# Nanobody variants against a BMC domain-containing protein

A tyrosine on an exposed strand, flanked by a helix, marks this site on the target, a BMC domain-containing protein from Bacillaceae. All structures and outcomes here are computed predictions, plausible but untested by experiment.

Target: MRKTVGMIETIGIATAIEATDRMLKTADVKLFQVNKTDPALITTYIAGDVTAVYAAIEVGKQTAEQTGALVAYSVISAADGQTLERLIVE

Starting nanobody: EVQLVESGGGVVQPGGSLRLSCAASGFTVGDNDMYWYRQAAGIERELIASIYASGTITYVDSVKGRFTISRDNSENTMYLQMNSLRAEDTGLYYCTALVPLQYNPYYESGRRYWGQGTLVTVSS

In silico complex, binder last:
């Protein structure tokens, strides 16, 4: 089965933690990667069914935007299993 | 391709007025949430006004009743009318938008873009 991947990029660790916590509590999604790029960009990746990922990403967007910390977001629907495996491992 | 350009800043006396413009290209102003931020010297940018794609408008308390955000879709421009200006309104004013980028049906994304800022100085 294909999975949907969502991504949120924020400024600051505190905002990233709060947004991630709310995303994980809002929908049945799994956090599978967090990248930090200096000076303060945090990229959080989640996976799950398409509906769950869209719901989580909307909550993550809302949470980060309360402080103006949202930089970017992405949703990749129906990602191939091989594609997900390579992105997650690497 | 996506670009935001602010204009209309300048020097004004306390109690005066200015109208800031944010000209957009690469996306449609009326279809996106857009925001005004300002930054005084030595402090972080602060959100001051929002206009959402839905048409909903919000302000922070410090500017309510004095500032009015608006947009003109035919000019693809967002505005900030600033009245009853005070010294504490001095700063660099930025517009910003979170712009969707659609590559294909399976990949959606969005990115925040900022303008360069326009300086507002309120002094006697």

Numbering runs sequentially along each chain, not by an antibody scheme. Initially, the binder's CDR3 loop pairs backbone to backbone with target Val71, Tyr73, Val75 and Ser77. Each step alters the template, meaning the best design so far.

1. Does L98Y+R112E, in CDR3, make this nanobody a better binder? Result: No, it is predicted to be a worse one. In the template, binder Leu98 rests against target Leu70 and Tyr73, while binder Arg112 forms a salt bridge with target Glu65. A glutamate might repel Glu65, but the variant cannot be placed reliably, and neither change can be blamed alone.

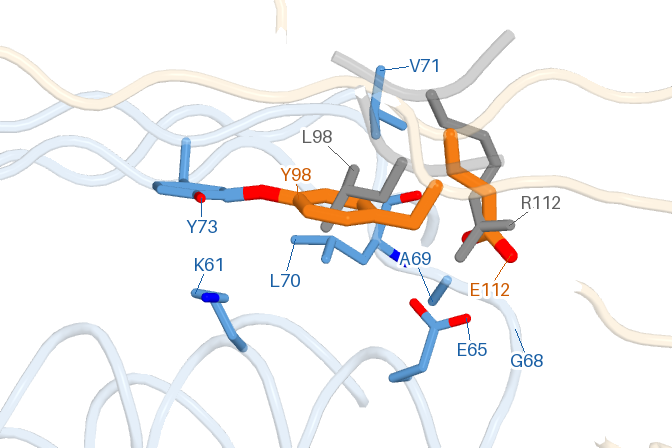
L98Y+R112E near target Glu65, Leu70 and Tyr73, with old side chains gray, new ones orange and target residues blue. Throughout, dashed lines are the polar contacts of just the one model drawn; the text follows the consensus of the predictions, so the two can differ.

2. Does R111E, in CDR3, weaken or strengthen binding? Result: It weakens predicted binding. Binder Arg111 only grazes target Glu9, Val71 and Ala72. An acid near Glu9 may be unfavorable, though there is no dependable model of this complex.

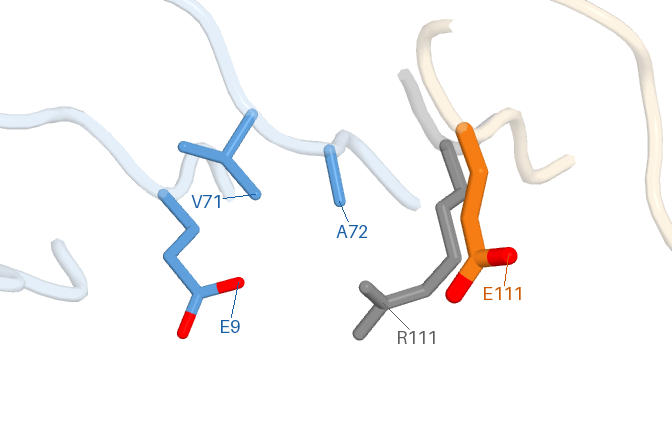
R111E beside target Glu9, Val71 and Ala72.

3. Does the R111S variant represent an improvement in binding? Result: No, a predicted regression, again with an uncertain binding geometry. Since neutral serine also does worse, losing the arginine, perhaps its attraction to target Glu9, is a likelier shared cause than repulsion.

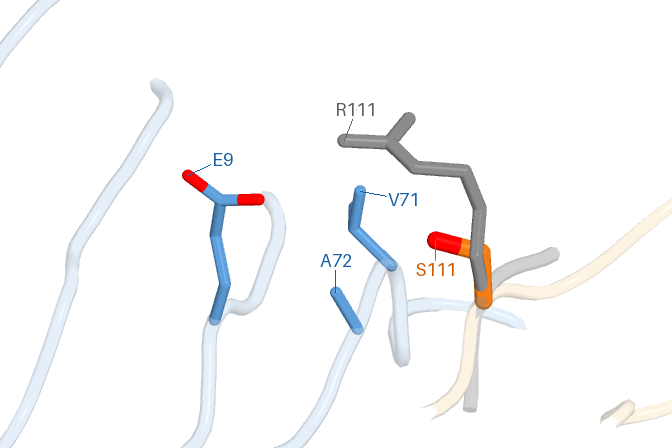
R111S beside target Glu9, Val71 and Ala72.

4. Does S109I+R112N, in CDR3, make a better binder? Result: No, it is predicted to be about the same, and the template stays. Binder Ile109 touches target Ser74 as serine does. Binder Asn112 keeps the hydrogen bonds to the backbone of target Leu70 and Val71 but loses the salt bridge and the packing against Val71. New hydrogen bonds, from binder Tyr37 to target Glu65's backbone and binder Glu108 to target Tyr73, may compensate.

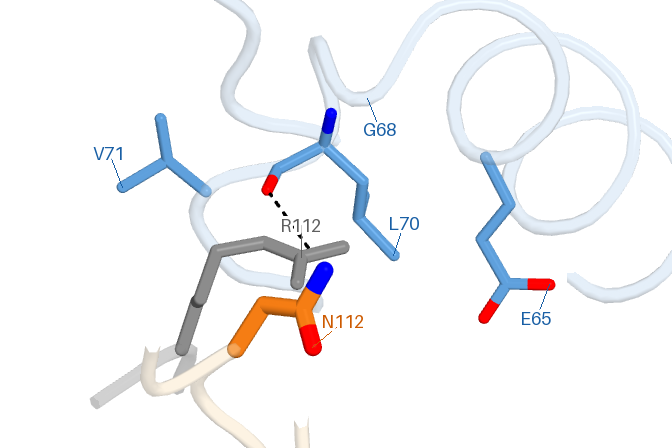
R112N among target Glu65, Leu70 and Val71.

5. Does R112T weaken or strengthen binding? Result: It strengthens predicted binding and enters the template. Like asparagine, threonine gives up the salt bridge but keeps the bonds to target Leu70 and Val71. In the binder's framework, Tyr37 gains a hydrogen bond to target Glu65's backbone and Leu47 meets target Gln66; binder Tyr107 also bonds to target Ser74. A compact residue may let the framework settle against the helix.

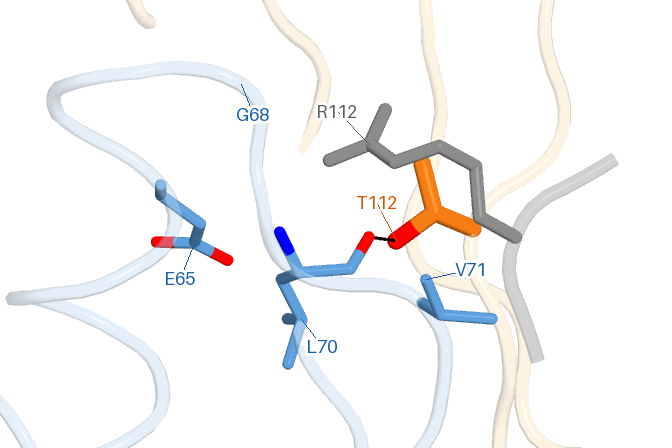
R112T among target Glu65, Leu70 and Val71.

6. Does Y107Q+T112I, in CDR3, represent an improvement? Result: No, a computed regression. Binder Gln107 still touches target Ile76 but loses its contacts with target Ser74. Binder Ile112, lacking a hydroxyl, trades the hydrogen bond to target Leu70 for nonpolar contact. The bond from binder Glu108 to target Tyr54 also disappears, so lost polar contacts may explain the decline.

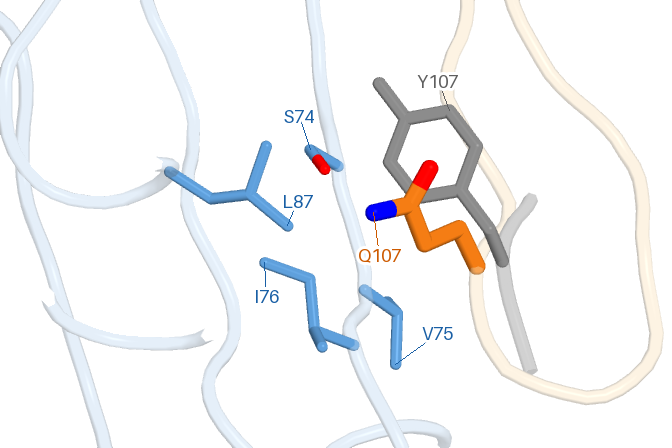
Y107Q near target Ser74, Val75 and Ile76.

7. Does Y107H+G110A, in CDR3, make a better binder? Result: Yes, it is predicted to, and both changes carry forward. Binder His107 preserves the hydrogen bond to target Ser74 and the contact with target Ile76. Binder Ala110 retains glycine's backbone pairing with target Tyr73 and now also nestles against that residue. The added methyl group plausibly helps, though its effect is not isolated.

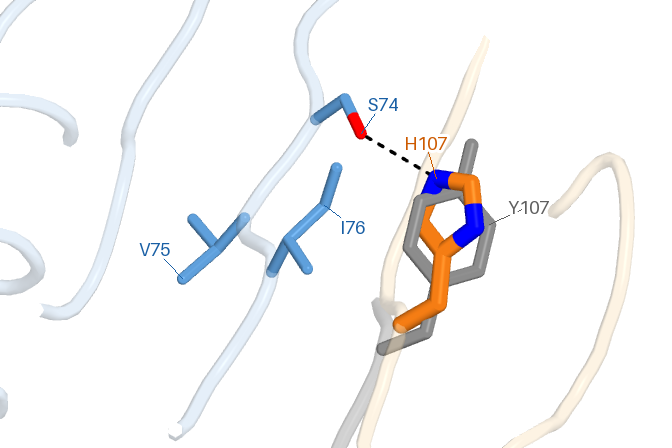
Y107H alongside target Ser74, Val75 and Ile76.

8. Does L98N+H107W weaken or strengthen binding? Result: It greatly weakens predicted binding. Binder Asn98 gains a hydrogen bond to target Glu65 but leaves target Leu70, while binder Trp107 loses the bond to target Ser74. Putting a polar amide in a greasy spot may be costly, and a new salt bridge from binder Asp33 to target Lys61 does not rescue the pair.

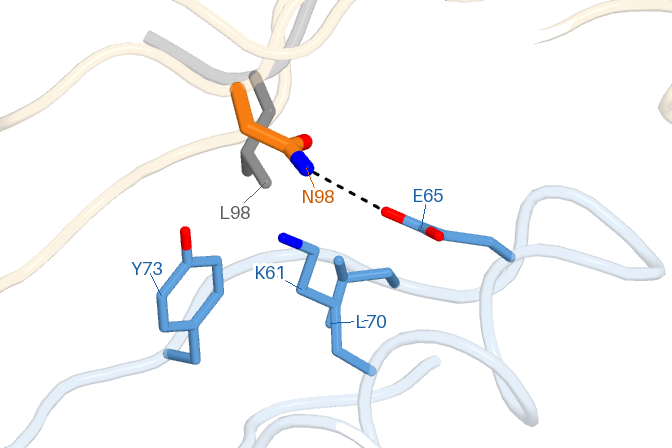
L98N amid target Lys61, Glu65, Leu70 and Tyr73.

9. Is the S109T variant an improvement? Result: No; modelled binding is about level, so serine stays. Binder Thr109 replaces packing against target Ser74 with a hydrogen bond to it, apparently an even trade.

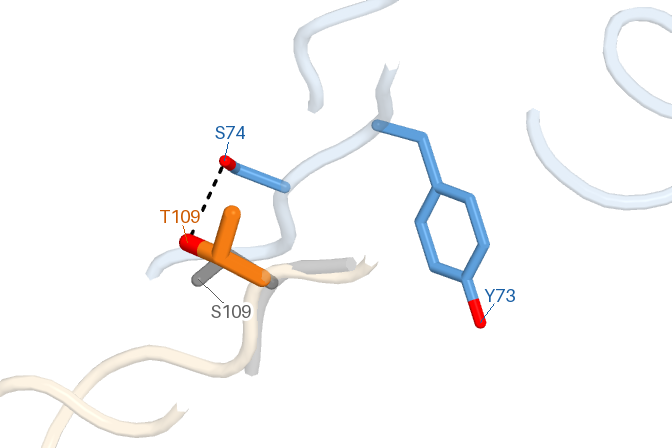
S109T next to target Tyr73 and Ser74.

10. Does L98F+E108V, in CDR3, make a better binder? Result: No, it is predicted to be a far worse one. Binder Phe98 keeps leucine's partners and also reaches target Lys61. Binder Val108 holds the backbone pairing with target Val75 but loses the hydrogen bonds to target Tyr54 and Ser74. That loss may outweigh the added contact, although the bulkier ring could also be responsible.

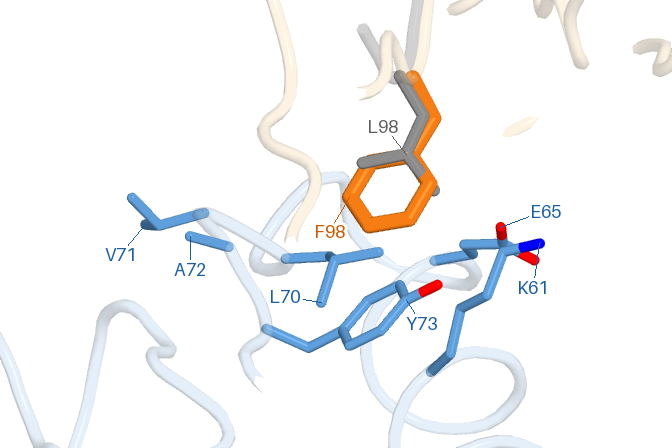
L98F amid target Lys61, Leu70 and Tyr73.

11. Does P100R+A110H, in CDR3, weaken or strengthen binding? Result: It strengthens computed binding, and both changes join the template. Binder His110 keeps alanine's contacts with target Tyr73 and adds a hydrogen bond to it. Binder Asp33 and Leu98 now engage target Lys61, and binder Thr112 leans on target Val71. Neither proline nor arginine at binder position 100 touches the target consistently, so histidine offers the more direct explanation, but an effect on loop shape remains possible.

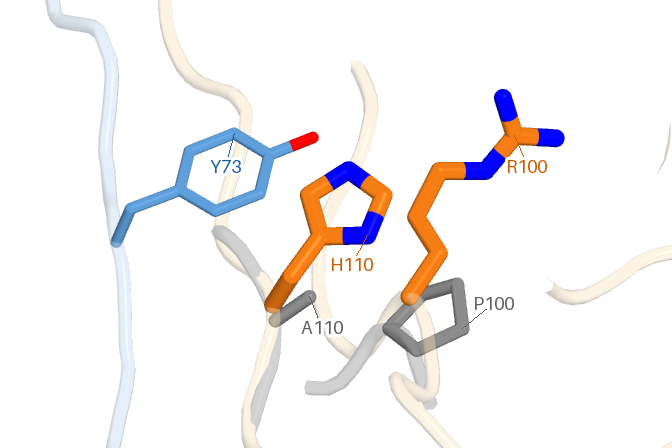
P100R+A110H shown with target Tyr73.

12. Does H110L+T112Y represent an improvement? Result: No, a large predicted regression. Binder Leu110 still lies against target Tyr73, but its side chain cannot hydrogen-bond. Binder Tyr112 reaches target Glu65 while losing the bond to target Leu70's backbone. Those lost bonds, or the bulk of tyrosine, may be the cause.

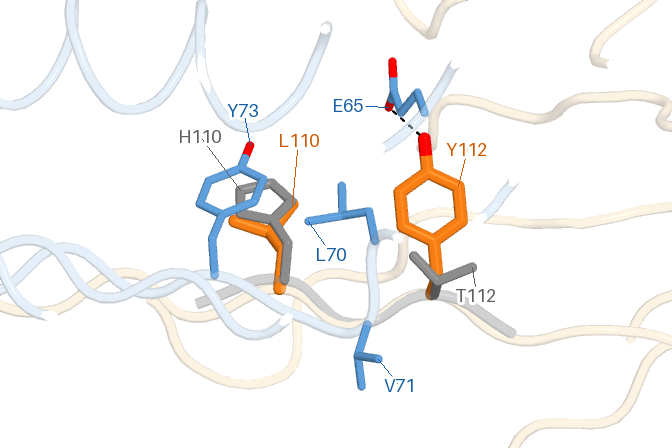
H110L+T112Y near target Glu65, Leu70, Val71 and Tyr73.

13. Does E108W+H110F make a better binder? Result: No, a much worse one is predicted. Binder Trp108 and Phe110 keep the backbone pairing and touch target Tyr54 and Tyr73, respectively, but the side-chain hydrogen bonds to both are gone. Aromatic contact seems a poor substitute.

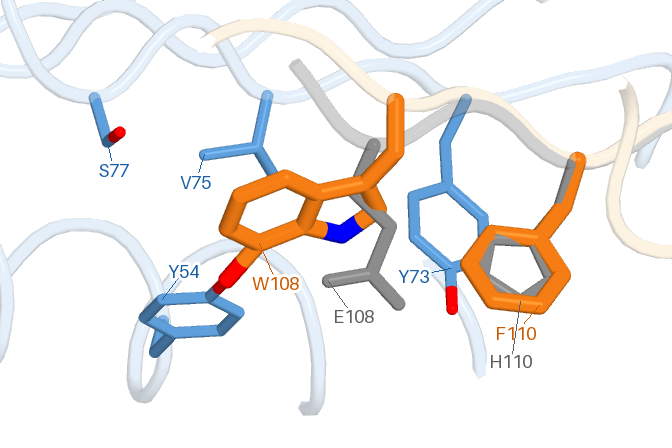
E108W+H110F near target Tyr54, Tyr73 and Val75.

14. Does H107I weaken or strengthen binding? Result: Neither; predicted binding is roughly steady, and histidine stays. In this template, binder His107 only brushes target Val75 and Ile76. Isoleucine sits more firmly against Ile76 without evident benefit, suggesting that this contact matters little.

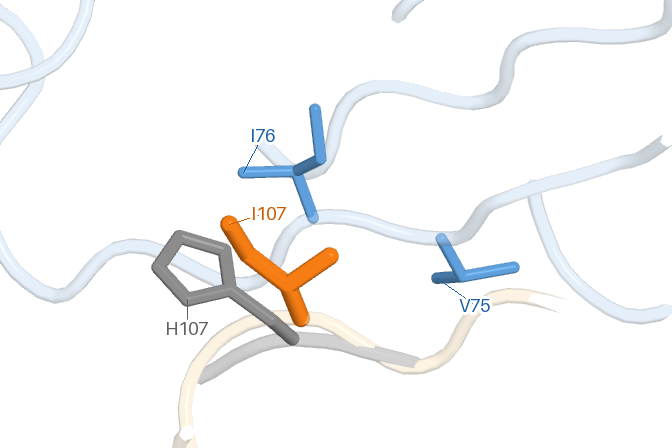
H107I beside target Val75 and Ile76.

15. Is Y52H+T112W, spanning CDR2 and CDR3, an improvement? Result: No, a large computed regression. Binder Tyr52 only skims target Glu65, and histidine there makes no lasting contact. Binder Trp112 spreads over target Glu65, Leu70 and Val71 but loses the hydrogen bond to Leu70. Binder Tyr37 stops packing against Glu65 and binder Leu47 leaves target Gln66, as though the large ring wedges the framework off the helix.

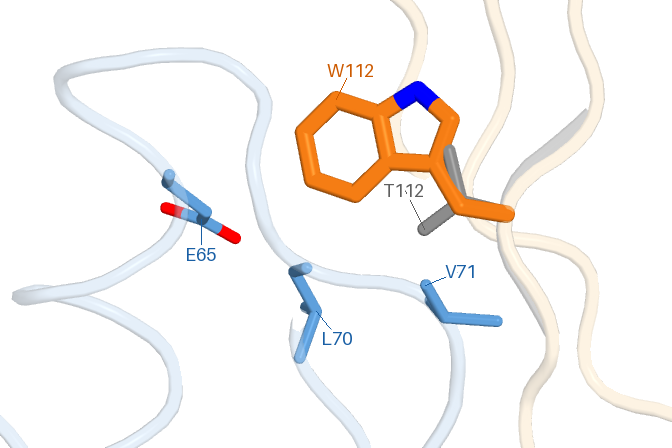
T112W among target Glu65, Leu70 and Val71.

16. Does E108W+H110W make a better binder? Result: No, it is expected to be a worse one. Backbone pairing survives, but the side-chain hydrogen bonds to target Tyr54 and Tyr73 are again lost, a plausible cause. The contacts do not clearly explain why tryptophan at binder position 110 costs less than phenylalanine does in step 13.

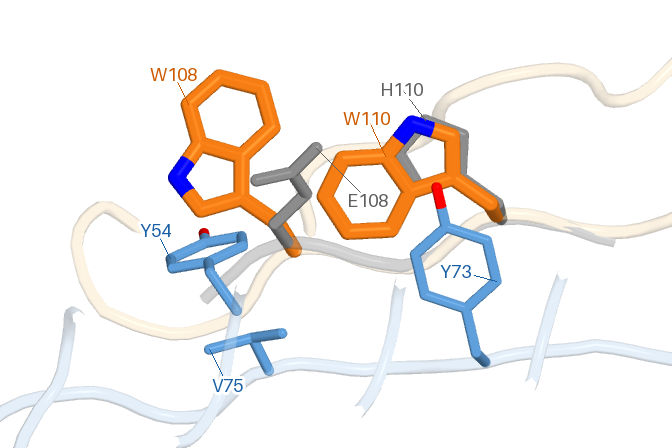
E108W+H110W near target Tyr54, Tyr73 and Val75.

The best design overall is the template from step 11, which differs from the start by P100R+Y107H+G110H+R112T. It ranks far above the start in predicted binding, and its interface is modelled with moderate confidence.

Final nanobody: EVQLVESGGGVVQPGGSLRLSCAASGFTVGDNDMYWYRQAAGIERELIASIYASGTITYVDSVKGRFTISRDNSENTMYLQMNSLRAEDTGLYYCTALVRLQYNPYHESHRTYWGQGTLVTVSS

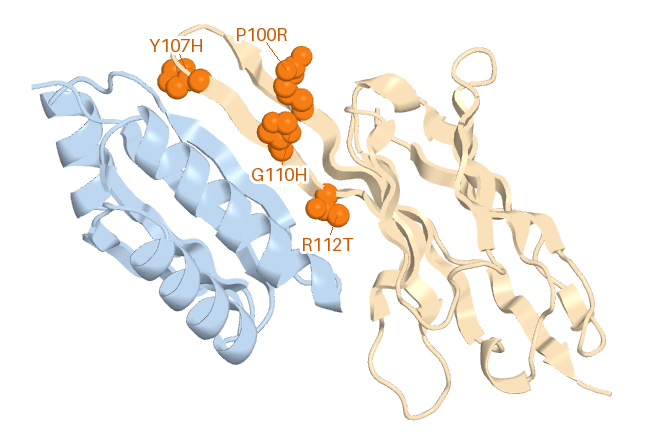
The whole final complex, with the target pale blue, the binder pale orange and side chains that differ from the start as orange spheres.

What does this target want from a binder? The predictions favor a CDR3 whose backbone at positions 106, 108, 110 and 112 pairs with target Ser77, Val75, Tyr73 and Val71. Many poorer variants keep that pairing, so side chains appear to decide the ranking. The clearest preference, isolated by a single change, is for small, polar threonine over arginine at binder position 112. Paired changes point to binder Glu108 and His110 as hydrogen-bond partners for target Tyr54 and Tyr73, and to a medium-sized nonpolar residue, binder Leu98, against target Leu70 and Tyr73. Binder Arg111 is worth keeping despite its light contact, while binder Asp33, Tyr35, Tyr37 and Leu47 hold the target helix.

Binder positions 107 and 109 tolerate some variation. The predictions disfavor designs with large rings at binder position 112, and those that exchange hydrogen bonds to the target's tyrosines for nonpolar bulk.